User: The target is an ABM domain-containing protein from Actinomycetes.

Target sequence: MAVIAILQLTFKPEAADAAREVMSRVLKETRAFPGCVRVDSVVDAQDPNTWRFIETWESAERDAEYRKFRAGEGAITDLGPLLAGAPSLSLGTVDADV

Starting minibinder: SEREEIERLLEEGDLFDLLVKLLQAARDYGSSEEVRELLEELEELYAYIVYMPDGPDVEEAKEKFKEKAREAMELIFANQ

Modelled complex:
């Protein structure tokens, strides 16, 4: 069953160019990761420095493999310094009936 | 049982696996407003742990995660 993960990042305004470079690299890795179906990069309608990355994974197992990768070997060490606030991650499943 | 698996993950398991199992349990057994708030806090703490640099703040977030995960488990299964 497909899983949706929504990662919200709010970047410092002065870091906008660096944030785009980091996320371009990171999302290339994410989209290539086994089980990633797609990632949609969404900019908040009111705050241009708040991004939501809507990730679709083939299964909960594939999503978990990716999260464990980012928690360890695949840590994005140049991301934290660019953030204006704490990141958030929201998880859900697709309901095809509504 | 789902409770036994969550207890195992609290002791020795991966934090993401623990988060996922708690979300499943809340869906299966129902959740109160308090449980929903705890799960939202767990999602935020998990993102902090993964995406912020290692250090004392991340270690503190891991401990808070485990405390709140235990609270959520106890509330979800209180009537089971």
């Amino acid at each position: 069953m497909a899983v949706i993960a929504i990662l919200q990042l709010t970047f410092k305004p002065e870091a906008a160019d660096a944030a785009r470079e980091v996320m371009s690299r990171v999302l290339k890795e994410t989209r290539a990761f086994p089980g990633c179906v797609r990632v949609d990069s969404v900019v908040d309608a009111q705050d241009p420095n708040t991004w939501r990355f809507i990730e679709t994974w083939e299964s909960a197992e594939r999503d978990a493999e990716y999260r464990k990768f980012r928690a360890g070997e695949g840590a994005i060490t140049d991301l934290g310094p660019l953030l204006a606030g704490a990141p958030s991650l929201s998880l859900g499943t697709v309901d095809a009936d509504v | 049982s789902e409770r036994e698996e969550i207890e195992r993950l609290l002791e020795e398991g991966d934090l993401f696996d623990l988060l996922v199992k708690l979300l499943q349990a809340a869906r299966d057994y129902g959740s109160s407003e308090e449980v929903r708030e705890l799960l939202e806090e767990l999602e935020e703490l998990y993102a902090y742990i993964v995406y912020m640099p290692d250090g004392p703040d991340v270690e503190e977030a891991k401990e808070k995660f485990k405390e709140k995960a235990r609270e959520a488990m106890e509330l979800i299964f209180a009537n089971q």

Expert: All structures and effects discussed here are computed predictions, plausible but untested by experiment.

User: What does the first trial, E43Q/V50N in the binder, do?

Expert: The pair is expected to reduce affinity, so the starting design remains the reference. In its helix 3, E43 hydrogen-bonds to the backbone of target L91, and V50 rests against target R70 and A71. The mutant cannot be placed reliably on the target, and neither mutation can be blamed alone.

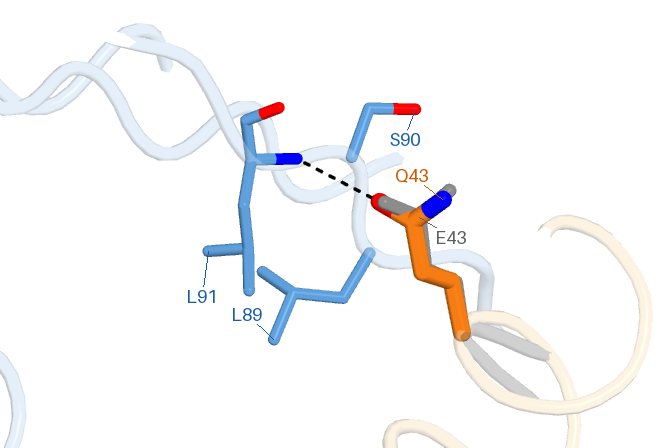
E43Q near target L89, S90 and L91, with the old side chain gray, the new one orange and target residues blue. Dashes in these pictures mark polar contacts in a single prediction; the text goes by what most predictions agree on, which may be fewer bonds.

User: What about F16P, in helix 2?

Expert: The calculation favors it, and it becomes the reference. Proline keeps phenylalanine's contacts with target A64 and R67, trading D63 and L91 for K68. Binder D14 now forms a salt bridge with K68, binder V20 reaches target A60, and binder V50 shifts from target A71 to R67. The compact ring may let the helix settle differently.

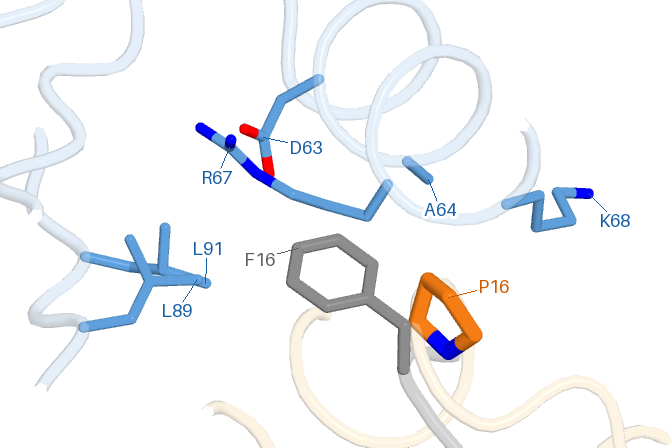
F16P beside target D63, A64, R67, K68 and L91.

User: How does E43S fare?

Expert: Affinity is expected to fall. In this reference, binder E43 only grazes target L89 and L91. Serine grazes just L89, and binder Y51 loses target P87. The shorter side chain may lack the reach this strand requires.

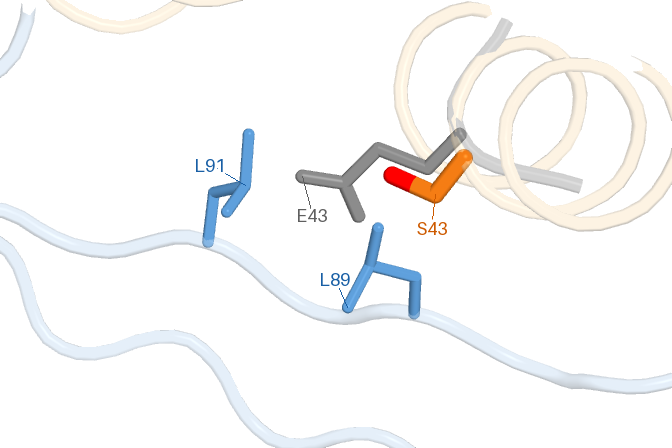
E43S with target L89 and L91.

User: And P16V/L19I?

Expert: This combination is disfavored by the calculation. Valine retains target A64 and R67 but loses K68, while isoleucine, like leucine, only brushes target L91. Binder V20 also leaves target A60. Two beta-branched residues may sit poorly in helix 2, though their effects are not separated.

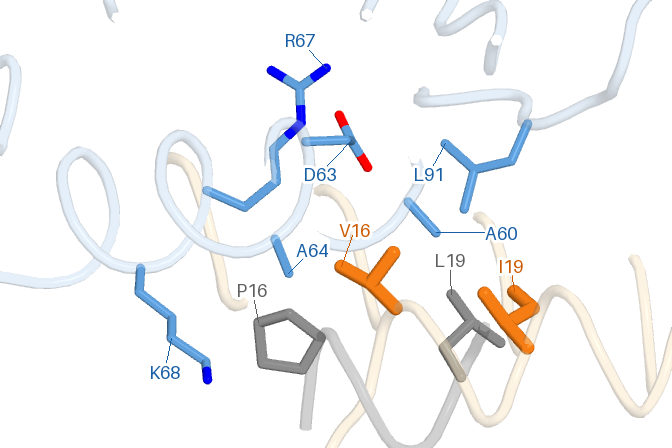
P16V/L19I near target A60, A64, R67, K68 and L91.

User: What happens with D14A?

Expert: It is expected to reduce affinity sharply. Alanine removes the charge that pairs this binder loop with target K68, and no dependable binding arrangement emerges. That suggests the salt bridge is an important anchor.

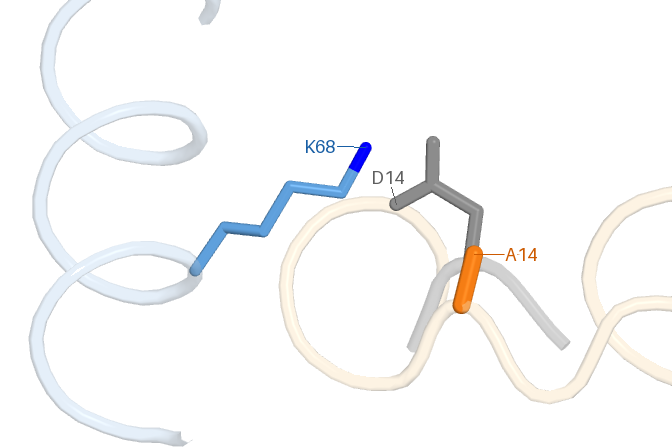
D14A beside target K68.

User: How about V20M/Y51L?

Expert: The calculation strongly disfavors it. In the reference, binder V20 meets target A60, while binder Y51 nestles among target L7, R70, I76, L79 and P87 and hydrogen-bonds to R67. The mutant's placement is uncertain. Leucine may underfill that pocket and cannot make the hydrogen bond, but the longer methionine could also contribute.

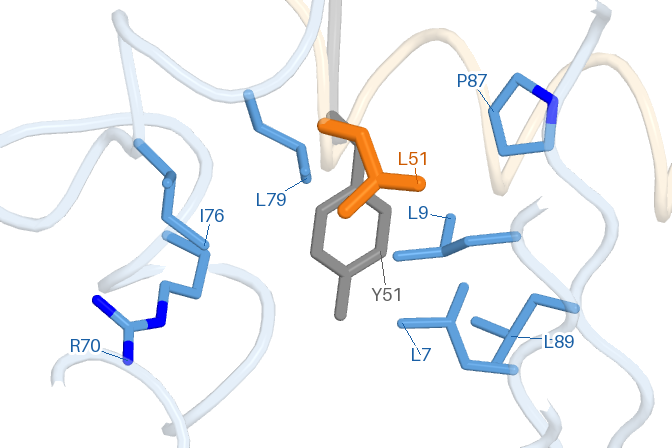
Y51L among target L7, R70, I76, L79 and P87.

User: What does L19V/Y46R give?

Expert: Lower affinity is expected. Binder Y46 lies against target R67 and L89; arginine keeps L89 and forms a salt bridge with target D63. Valine loses the faint touch on target L91. Elsewhere, binder D17 and M52 gain target K68 and L83, while binder V50 and Y51 lose target R67 and R70, respectively. The gains apparently fail to offset the losses.

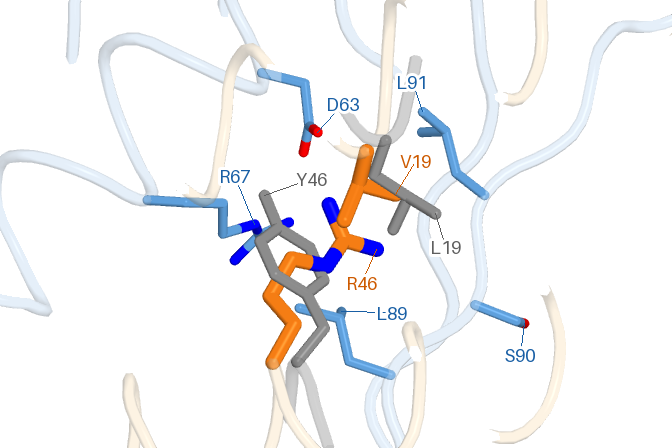
L19V/Y46R near target D63, R67, L89 and L91.

User: And Y51F?

Expert: It is heavily disfavored by the calculation. Phenylalanine keeps the ring but lacks the hydroxyl that bonds to target R67, and the binder no longer adopts a trustworthy position. Since only that group changes, the pocket seems to need polar bonding as well as aromatic bulk.

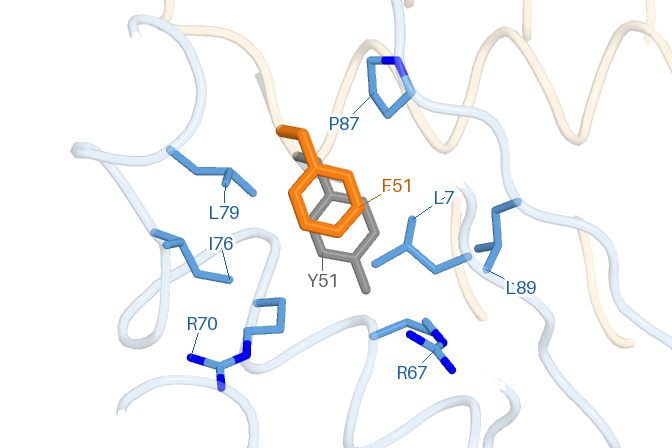
Y51F among target L7, R67, R70, I76, L79 and P87.

User: What comes of E44N/Y46T?

Expert: This pair is expected to enhance affinity greatly, and joins F16P in the reference. Binder E44 has no consistent partner, whereas asparagine lies against target S88 and hydrogen-bonds to the L89 backbone. Threonine keeps target L89 but gives up R67. Binder D14 and D17 settle against target K68, although D17 nears the similarly charged target E65, and binder V50 and Y51 lose target R67 and P87, respectively. An amide suits an exposed strand edge, and a smaller residue nearby may help it approach, but the trial isolates neither mutation.

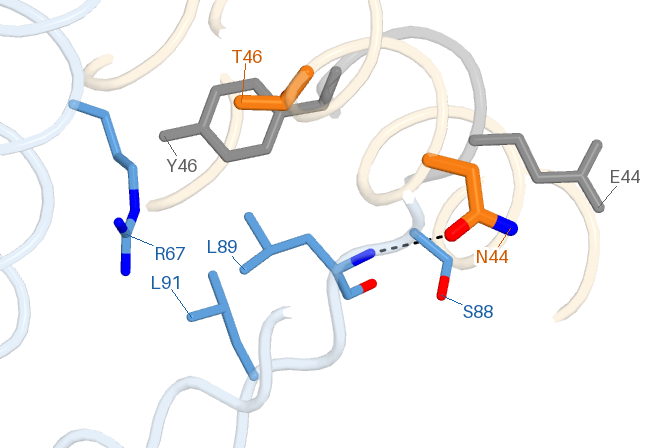
E44N/Y46T with target R67, S88, L89 and L91.

User: How does Y48F compare?

Expert: Predicted affinity is essentially unchanged, so the reference keeps Y48. Tyrosine leans on target A86, and phenylalanine skims A86 and P87. This hydroxyl appears dispensable.

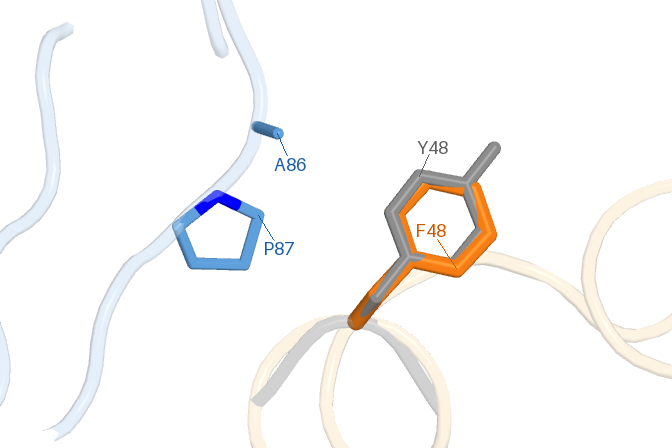
Y48F beside target A86 and P87.

User: What about Q24L/T46Y?

Expert: A large drop in affinity is expected. Leucine brushes target T93, where glutamine has no lasting contact. The restored tyrosine regains target R67 alongside L89, but binder D14 and D17 lose their close fit against target K68. Its bulk may shift the binder, though Q24L could share responsibility.

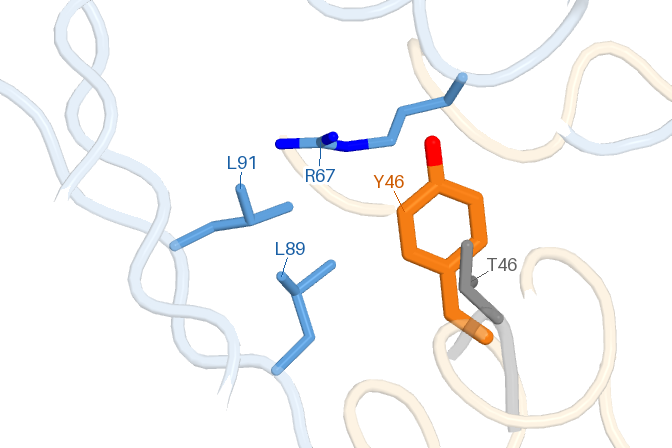
T46Y near target R67, L89 and L91.

User: And Q24E?

Expert: The calculation is about neutral, and the reference stands. Glutamate replaces an unengaged glutamine and brings a negative charge near target E61. Any repulsion seems to matter little at this peripheral position.

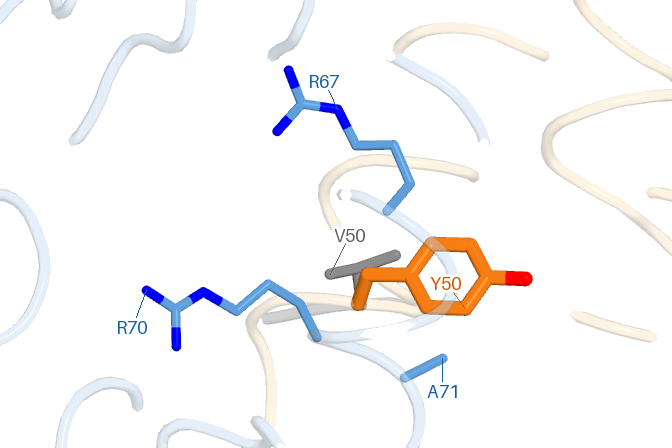
Q24E near target A60 and E61.

User: What does V50Y do?

Expert: It is expected to reduce affinity substantially. Valine touches target R70 and A71, but tyrosine keeps only A71, and binder D14 and D17 again sit less snugly against target K68. The ring is probably too large for this spot.

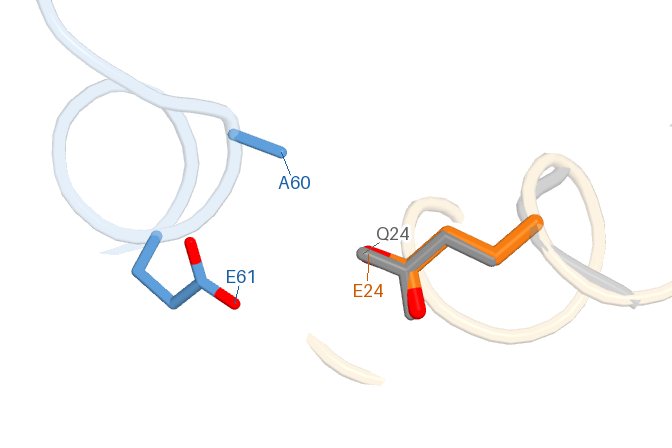
V50Y with target R67, R70 and A71.

User: How does R27H turn out?

Expert: It is neither favored nor disfavored by the calculation, so R27 stays. Histidine loses the hydrogen bond to target T93. Binder D14 also loses its salt bridge to target K68, while binder D17 moves clear of target E65. Reduced repulsion might compensate, but the contacts do not fully explain the tie.

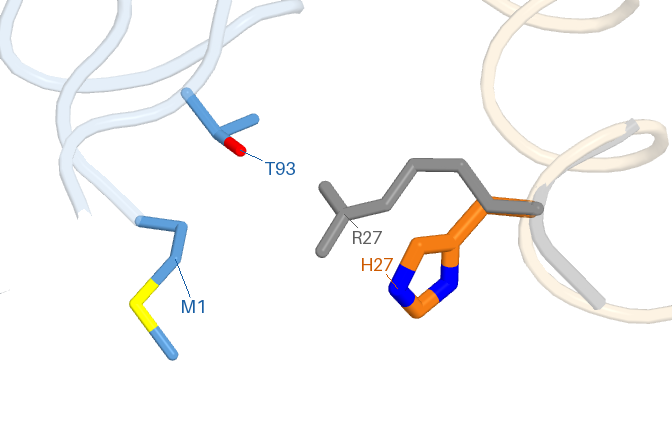
R27H near target M1 and T93.

User: And D17Q/T46Y?

Expert: The calculation disfavors this by a wide margin. Glutamine touches target A64 and avoids repulsion from E65, but forfeits the salt bridge to K68. Tyrosine regains target R67, while binder D14, E43 and N44 lose packing against target K68, S90 and S88, respectively. Both trials restoring Y46 fare badly, which implicates its bulk without isolating it.

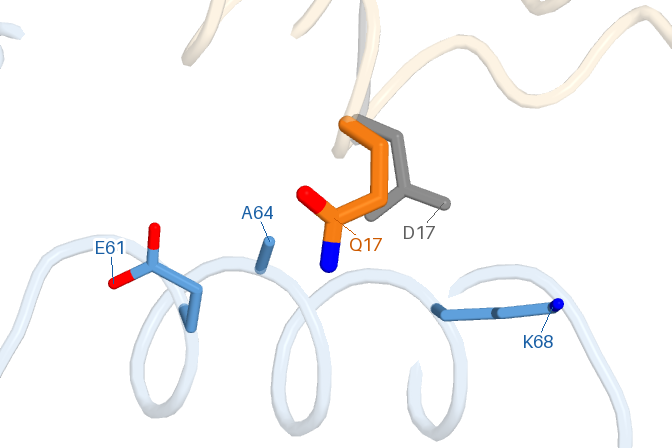
D17Q beside target E61, A64 and K68.

User: What is the effect of D14N/R27K?

Expert: Together they are expected to reduce affinity. Neutral asparagine turns the salt bridge with target K68 into a glancing contact. Lysine loses the hydrogen bond to target T93, only skimming it and M1. Given D14A and R27H, the lost charge is the likelier cause, though R27H loses that bridge without a net penalty.

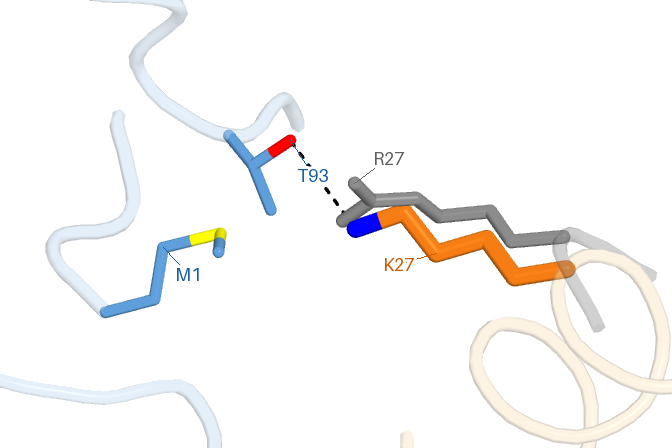
R27K with target M1 and T93.

User: What about A47E?

Expert: It is strongly disfavored by the calculation. Binder A47 tucks against target P87, S88 and L89, and with glutamate no convincing complex is predicted. There is probably no room for a long, charged side chain.

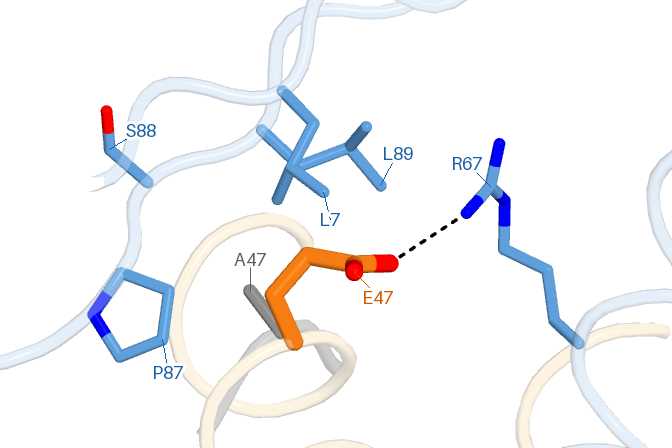
A47E among target L7, R67, P87, S88 and L89.

User: Which design is best overall, and what does this target want?

Expert: The best carries F16P/E44N/Y46T, which is expected to enhance affinity greatly over the start, and its interface is modelled with confidence.

Final sequence: SEREEIERLLEEGDLPDLLVKLLQAARDYGSSEEVRELLEELENLTAYIVYMPDGPDVEEAKEKFKEKAREAMELIFANQ

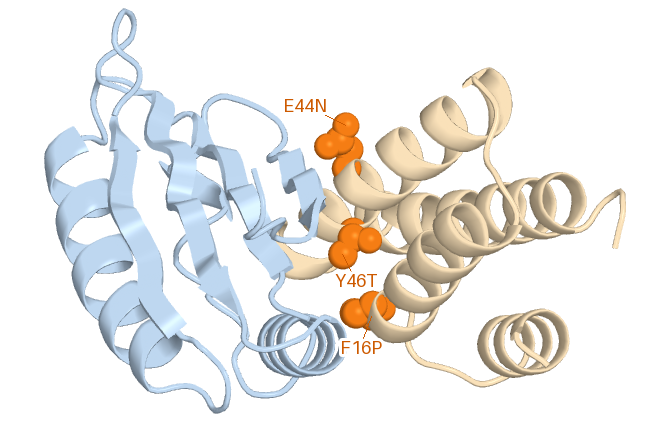
The whole final complex, with the target pale blue, the binder pale orange and the F16P/E44N/Y46T side chains as orange spheres.

The predictions favor a binder whose helix 3 lies along the target's S88 to L91 strand, with E43 and N44 hydrogen-bonding to its backbone. They prefer compact side chains at binder T46, A47 and V50, although N44 and T46 are supported only as a pair. Binder position 51 calls for tyrosine, with its ring in a largely hydrophobic pocket and its hydroxyl on target R67.

Against the target helix, they favor proline at binder position 16 and negative charge facing target K68, most clearly from binder D14 and possibly from D17. Binder L19, V20 and L23 add hydrophobic contacts, while positions 24, 27 and 48 each tolerate the single mutation tried. The predictions argue against shortening binder E43, neutralizing D14, removing the Y51 hydroxyl, or adding bulk at 47, 50 and probably 46.